The target is a DUF2383 domain-containing protein from Nitrosomonadaceae.

Target sequence: MDNHKIVSVLNDLIEISRDGANGFRTCAEDTHDAALQSYFENRAQSCAQAVNKLSTEVRRYGGDPDTGGTVTGTLHRAWVDLKTSLTSNDNLAVLEECERGEAAAVVAYENALREELPGNLRALLDQQYEGAKRNHDRVRQLRDTARHGNASPL

Starting nanobody, numbered sequentially along the chain: QVKLEESGGGLVQAGGSLRLSCAASERADSIFAMAWFRQAPGAEREFVAVIAWFFGGTYYADSVKGRFTISRDNAKVTVYLQMNNLKREDTAVYFCAVSRFFRAAEKPEDYAYWGQGTQVTVSS

Here is the predicted structure of the unmutated complex.
């Protein structure tokens, strides 16, 4: 795989991680649920850390980690319903947005790991992928708990 | 490999409507974008519309805005193109395309999987 393709794969992961950092930061700042605030802050920090690590790799392969376009930004407005859910104090709706974002991150790492990657880069992405799976599992549990508390007993 | 099956093309009079469908063999949660492109004889393939699979955002070529609507059915892993108020200029082979890139949008090079195409012919 040439460096141009490697940079493209990494920039895809950077874009989704940056969206996650911004989304979880908004959740941490605006939530009315003190029990969830620490969870959201930790996730925002972890997403930002992933962006930093991936950006270092992009530069190592001769790319620019800041290459998002305006069309791409319009199409891929991840977390688009988040602010409405936070304003209405709808924890289930917020956690459903978070679950969707974490699910997308898992898929993004699976797709990246289908590519032929240098060994050190593959090792980094394997570690981040395992983390993404754990993060998705945790937000699913939080969402499921909110469903039982907000909708019907199970 | 992702397999794509387009359907719904045909002959229609100007001002009429058609609905295209494209079913993918891949699970919806492994796809980030499904798009429609078209190619008239002797022309380059041009972007028509795209839907972001996880987040539902849509984007349209200026030439079809307000007349075409892209939508999806996650359970069937299927994308649709509702084409209203068809014009002769809409005559082309319509191709479904799929990308596993989060950042895929209007650029055909971002799409690795393509259907065989379905013919749309608009008569006056």
């Amino acid at each position: 795989m040439d460096n141009h393709k490697i940079v493209s794969v990494l920039n895809d992961l950077i874009e989704i991680s940056r969206d996650g950092a911004n989304g979880f930061r908004t959740c941490a700042e605006d939530t009315h649920d003190a029990a969830l605030q620490s969870y959201f802050e930790n996730r925002a920090q972890s997403c930002a850390q992933a962006v930093n690590k991936l950006s270092t790799e992009v530069r190592r392969y001769g790319g620019d980690p800041d290459t998002g376009g305006t069309v791409t930004g319009t199409l891929h407005r991840a977390w688009v319903d988040l602010k409405t859910s936070l304003t209405s104090n709808d924890n289930l709706a917020v956690l459903e947005e978070c679950e969707r974002g974490e699910a997308a991150a898992v898929v993004a790492y699976e797709n990246a790991l289908r590519e032929e990657l240098p060994g050190n880069l593959r090792a980094l992405l394997d570690q981040q992928y395992e983390g993404a799976k754990r993060n998705h599992d945790r937000v699913r549990q939080l969402r499921d708990t909110a469903r039982h508390g907000n909708a019907s007993p199970l | 490999q992702v397999k794509l099956e387009e359907s719904g093309g045909g002959l229609v009079q100007a001002g009429g409507s058609l609905r295209l469908s494209c079913a993918a063999s891949e699970r919806a949660d492994s796809i980030f974008a499904m798009a429609w492109f078209r190619q008239a004889p002797g022309a380059e393939r041009e972007f028509v519309a795209v839907i972001a699979w996880f987040f539902g955002g849509t984007y349209y070529a200026d030439s079809v805005k307000g007349r075409f609507t892209i939508s999806r059915d996650n359970a069937k892993v299927t994308v649709y193109l509702q084409m209203n108020n068809l014009k002769r200029e809409d005559t082309a082979v319509y191709f479904c395309a799929v990308s596993r890139f989060f950042r895929a949008a209007e650029k055909p090079e971002d799409y690795a999987y393509w259907g065989q195409g379905t013919q749309v012919t608009v008569s006056s």

All structures and binding changes here are computed predictions, not measurements.

## Design 1

Q: What does R103N, in the binder's CDR3, do?

A: Predicted binding is weaker, so the starting design remains the running best. The arginine lies across target N11, D12 and E15. Asparagine keeps the backbone hydrogen bond to D12 and adds another bond there, but loses N11. A long, positive side chain probably suits this acidic patch better.

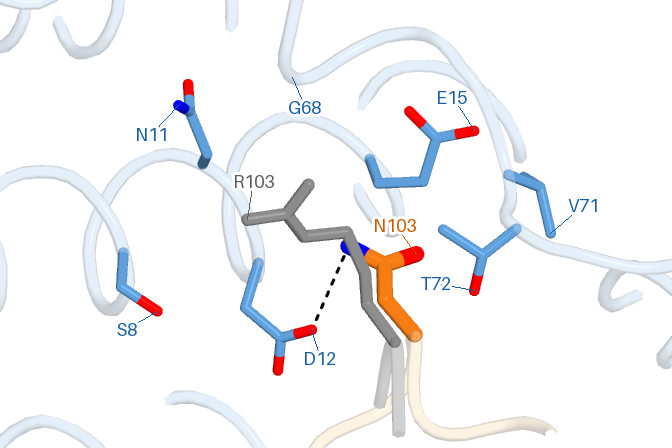
R103N beside target N11, D12 and E15, with the old side chain gray, the new one orange and target residues blue. Here and below, any dashes link polar atoms that lie close in one sampled model; some don't hold up in repeat predictions, and the text doesn't count them.

## Design 2

Q: How do F32L in CDR1, F54M in CDR2, and R100Q and R103N in CDR3 fare together?

A: Predicted binding is far weaker, and the set is dropped. The two phenylalanines normally cover a nonpolar patch around target A104 and V107, while binder R100 meets target N111 and R114. The variant has no reliable bound position, so the loss cannot be traced to one change.

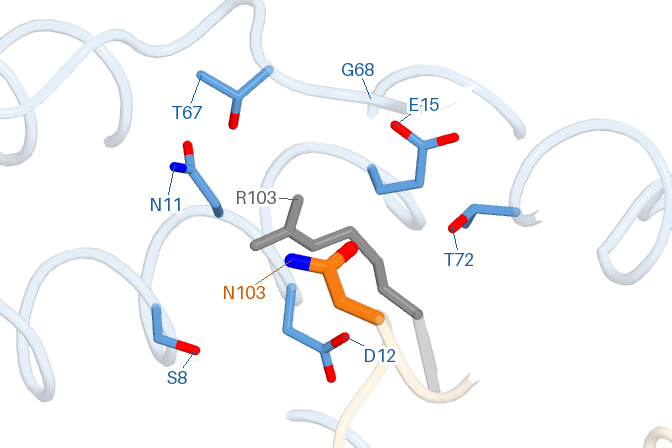
R103N near target N11, D12 and E15, with the variant overlaid on the earlier pose.

## Design 3

Q: What follows from S30Q and F32R, both in CDR1?

A: The pair makes predicted binding far weaker and is discarded. Binder S30 has a backbone hydrogen bond to target N111, and F32 rests on target I16, A104, V107 and A108. The variant's placement is uncertain. Burying a charge on that nonpolar surface is a plausible cause, though the glutamine may contribute.

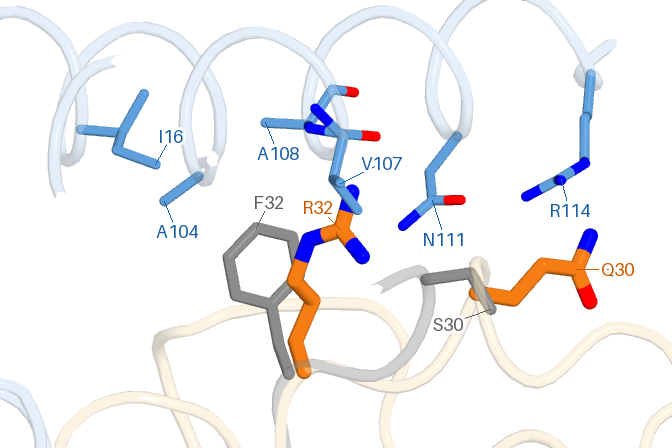
F32R and S30Q overlaid on the earlier pose, near target I16, V107 and N111.

## Design 4

Q: What is the effect of F102L in CDR3?

A: Predicted binding becomes far weaker, so phenylalanine stays. Leucine still touches target E15, I16 and H76 and keeps the backbone hydrogen bonds, but its binder neighbours F101 and R103 each lose an interaction with target D12. An aromatic ring may fill this site and brace the loop better, although the contacts hardly explain so large a loss.

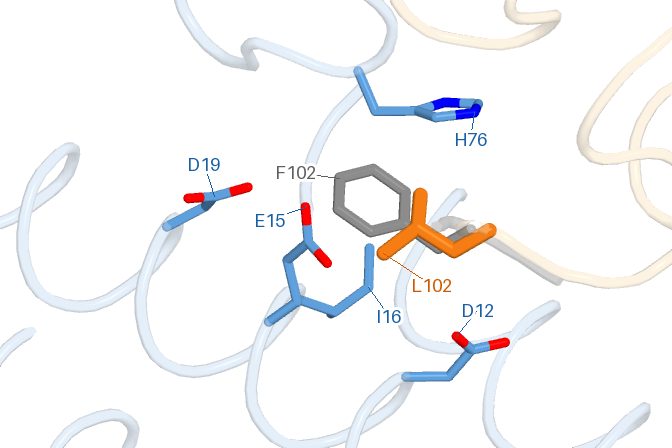
F102L among target D12, E15, I16 and H76.

## Design 5

Q: What does S30G do in CDR1?

A: Predicted binding is stronger, and this becomes the running best. The hydrogen bond to target N111 uses the binder's backbone, so it survives the loss of the side chain. No new contact explains the gain; glycine may let the loop settle with less strain.

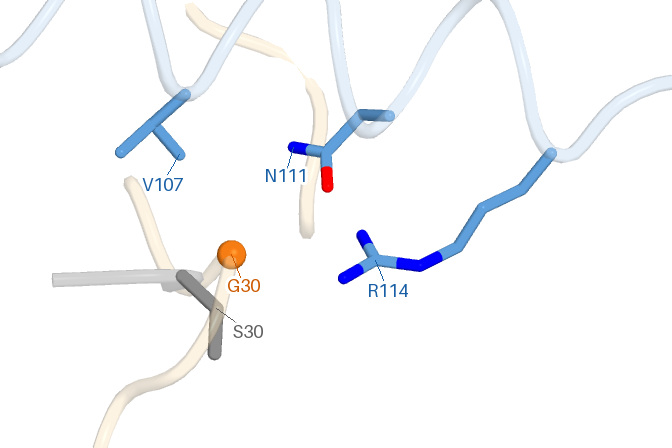
S30G near target V107, N111 and R114.

## Design 6

Q: How does G57V in CDR2 fare with R100L, F101R and F102Y in CDR3?

A: Together they give stronger predicted binding, and all four are carried forward. Valine reaches target H76, R77 and V80, where glycine only grazed L75. Leucine keeps the backbone hydrogen bond to target N111 while removing a positive charge near target R114.

Binder R101 trades nonpolar packing on target V9 and D12 for a salt bridge with D12 and a hydrogen bond to S8. Binder Y102 still covers target E15 and I16 and adds a hydrogen bond to D19. Each change is chemically plausible, but this design cannot divide the credit.

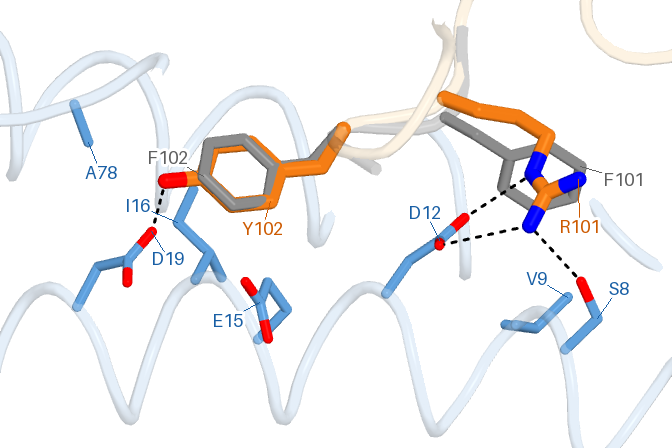
F102Y and F101R beside target S8, D12, E15, I16 and D19.

## Design 7

Q: What happens with F54Y and F55S in CDR2?

A: Far weaker binding is predicted, and both phenylalanines stay. Binder F55 sits against target R77, A78, W79, E97, R100 and G101, a site that serine scarcely reaches. Tyrosine at 54 keeps target A104 but loses A103 and V107, and the binder shifts. Losing the ring at 55 is the likelier cause, though neither change is tested alone.

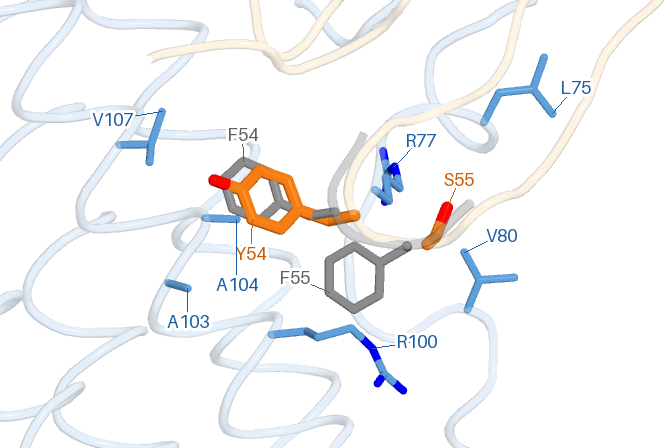
F55S and F54Y near target R77, R100, A104 and V107.

## Design 8

Q: What comes of A104L in the binder's CDR3?

A: This weakens predicted binding, so alanine is retained. The backbone hydrogen bond to target R77 gives way to one with L75, against which the leucine also packs. Meanwhile binder V57 loses target H76 and R77, and F32 loses target I16. The added bulk seems to win a local contact by disturbing others.

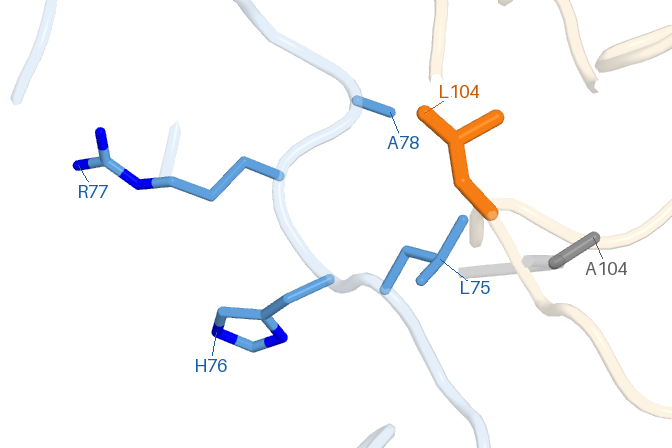
A104L beside target L75, H76 and R77, with the old binder overlaid on the new pose.

## Design 9

Q: What do D29G and F32H in CDR1, F54D in CDR2 and Y102T in CDR3 do together?

A: Predicted binding is far weaker, and none is kept. Binder D29 only brushes target R114, but the other changes make nonpolar contacts with target A104 and V107 polar or charged and remove the ring from E15 and I16. That probably costs too much packing, but no dependable pose emerges to show it.

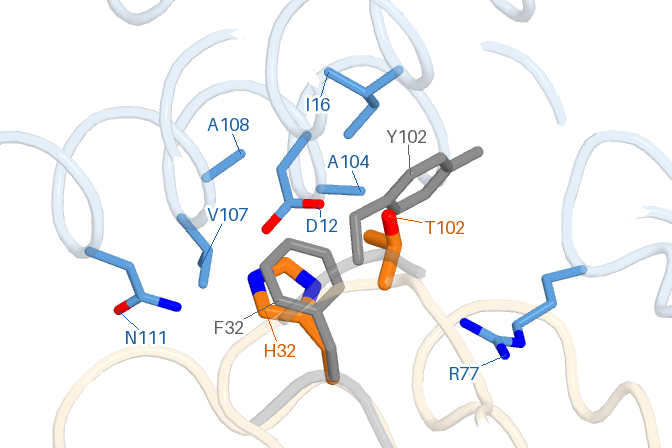
Y102T and F32H overlaid on the earlier pose, near target D12, I16, A104 and V107.

## Design 10

Q: How do F32L in CDR1 and E106T in CDR3 fare?

A: The pair strengthens predicted binding and becomes the running best. Leucine gives up target I16 but still covers A104, V107 and A108, so this patch does not demand a ring. Threonine, like the glutamate before it, only skims the target loop around T72. The contacts do not explain the gain or show which change provides it. F32L evidently need not cause the collapse seen in design 2.

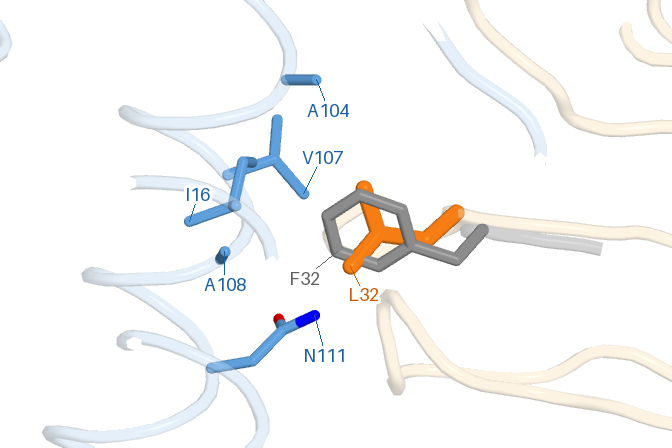
F32L among target I16, A104, V107 and A108.

## Design 11

Q: What results from D29E in CDR1 with A104D, A105V and K107N in CDR3?

A: Predicted binding turns far weaker, and the running best stands. The original residues touch the target lightly or not at all, yet the variant cannot be placed with confidence. The two binder alanines lie near target G73 to L75, where charge or bulk may fit poorly, but no single change can be blamed.

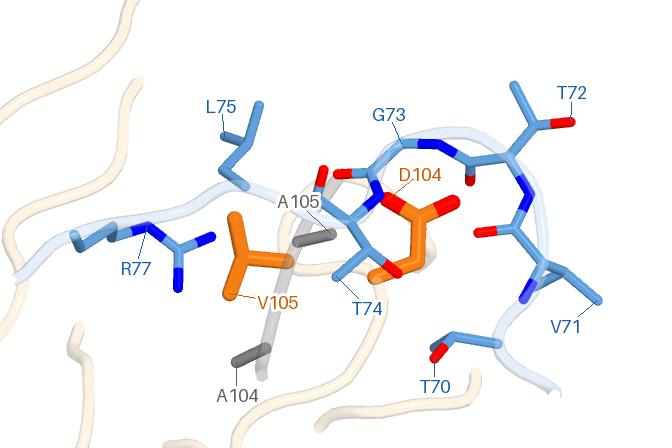
A105V and A104D overlaid on the earlier pose, beside target G73, T74 and L75.

## Design 12

Q: What does Y59F do in CDR2?

A: Predicted binding is about the same, and tyrosine stays. It has no steady target contact in the running best, and phenylalanine only grazes target L75, so the hydroxyl appears to matter little here.

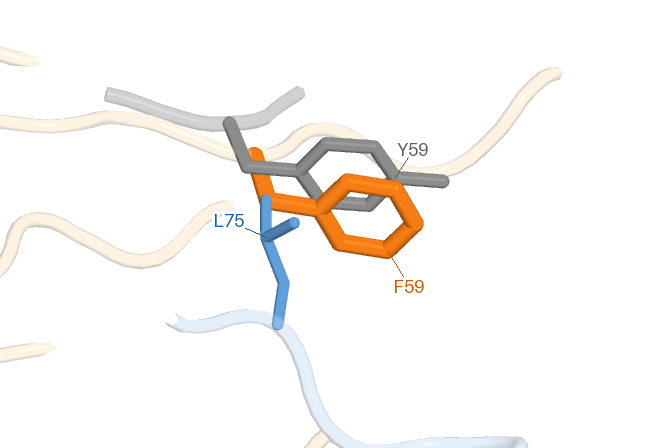
Y59F near target L75.

## Design 13

Q: What is the effect of Y102F in CDR3?

A: Weaker binding is predicted, so tyrosine remains. Phenylalanine preserves the packing on target E15 and I16 and the backbone hydrogen bond to D12, but loses both packing and hydrogen bonding with D19. This isolates the hydroxyl and suggests that it contributes to the gain in design 6.

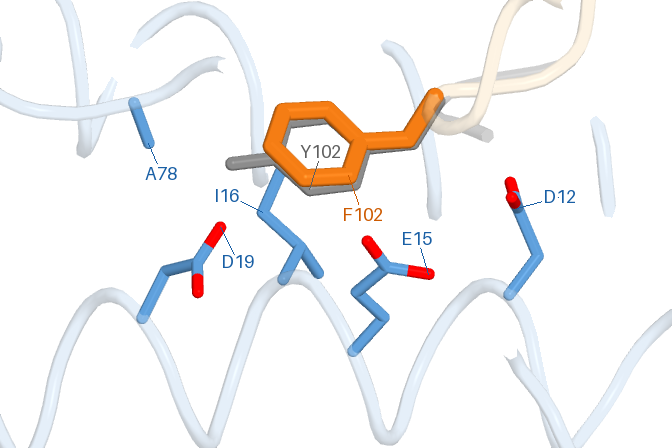
Y102F beside target E15, I16 and D19.

## Design 14

Q: How does R101Y in CDR3 fare?

A: Predicted binding is essentially unchanged, and arginine is kept. Both residues pack on target D12, with tyrosine hydrogen bonding to target K5 instead of S8. A positive charge therefore seems optional here when another large side chain offers a polar contact.

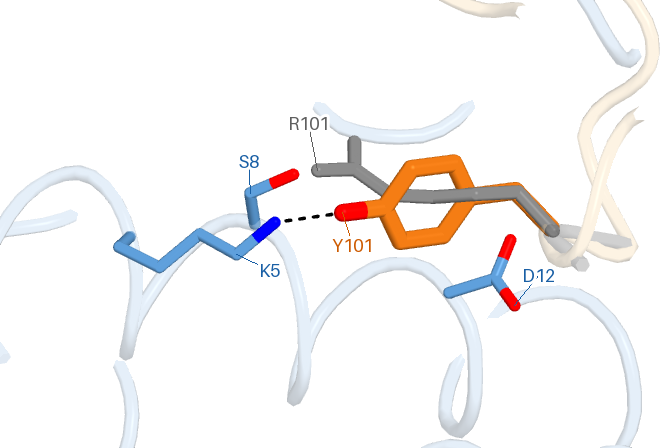
R101Y near target K5, S8 and D12.

## Design 15

Q: What follows from L32A in CDR1 and V57G in CDR2?

A: They leave predicted binding far weaker and are dropped. Alanine no longer reaches target A104, V107 and A108, and glycine gives up target R77 and V80. The binder shifts, and new contacts elsewhere do not compensate. Nonpolar bulk appears to matter at one or both positions.

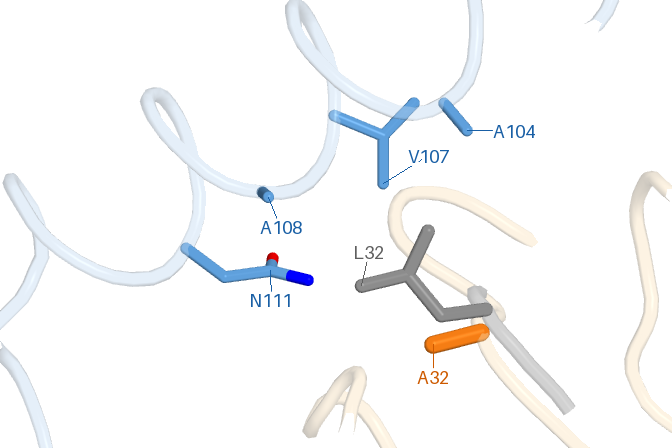
L32A near target A104, V107 and A108.

## Design 16

Q: What does A105S do in CDR3?

A: Predicted binding holds roughly level, so alanine stays. Its faint contact with target G73 and T74 disappears, while binder R103 gains a salt bridge to target E15 without a net benefit. Either small residue seems acceptable at this edge.

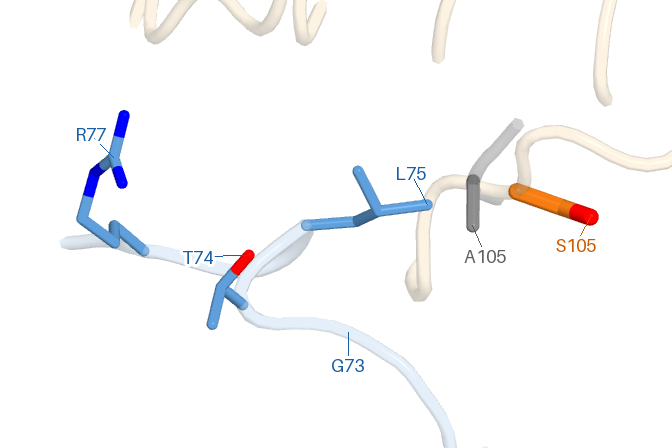
A105S near target G73 and T74.

## Design 17

Q: What happens with K107T in CDR3?

A: There is no clear change in predicted binding, and lysine is retained. Neither side chain makes steady contact with the target, which probably explains the indifference.

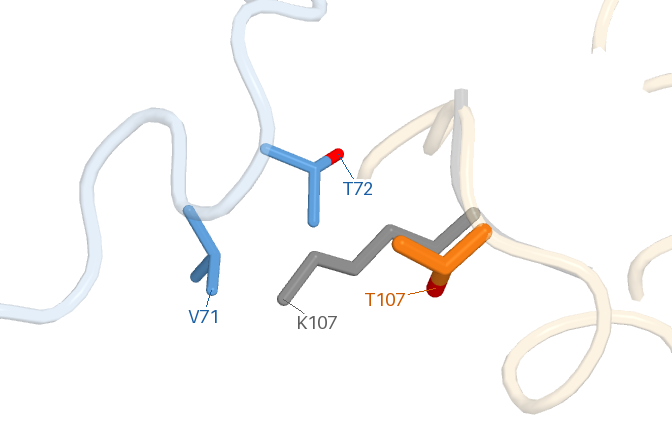
K107T near target V71 and T72.

## What the predictions favor

The best overall is design 10, carrying S30G, F32L, G57V, R100L, F101R, F102Y and E106T. Its predicted binding is far stronger than the starting design's, and its interface is modelled with confidence.

Final sequence: QVKLEESGGGLVQAGGSLRLSCAASERADGILAMAWFRQAPGAEREFVAVIAWFFGVTYYADSVKGRFTISRDNAKVTVYLQMNNLKREDTAVYFCAVSLRYRAATKPEDYAYWGQGTQVTVSS

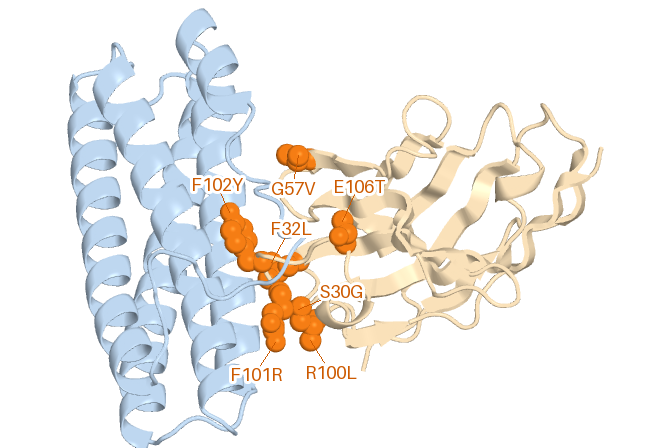
The final complex, with the target pale blue, the binder pale orange and side chains that differ from the start as orange spheres.

The predictions favor nonpolar cover for the target's helical patch of A103, A104, V107 and A108, supplied by binder L32 and F54. Binder F55 adds a ring against target A78, W79, E97, R100 and G101, while V57 covers target R77 and V80.

Along the target's acidic stretch of D12, E15 and D19, they favor tyrosine at binder 102, for both its ring and its hydroxyl, and arginine at 103. Binder 101 accepts arginine or tyrosine. Target N111 is held by backbone hydrogen bonds from binder 30 and 100, with glycine preferred over serine at 30.

The changes to avoid are leucine at binder 102, asparagine at 103 and added bulk at 104. Small or charged replacements in the nonpolar contacts also fare poorly, though they are tested only in combination. Binder 59, 105 and 107 tolerate the modest single changes tried, with no predicted gain.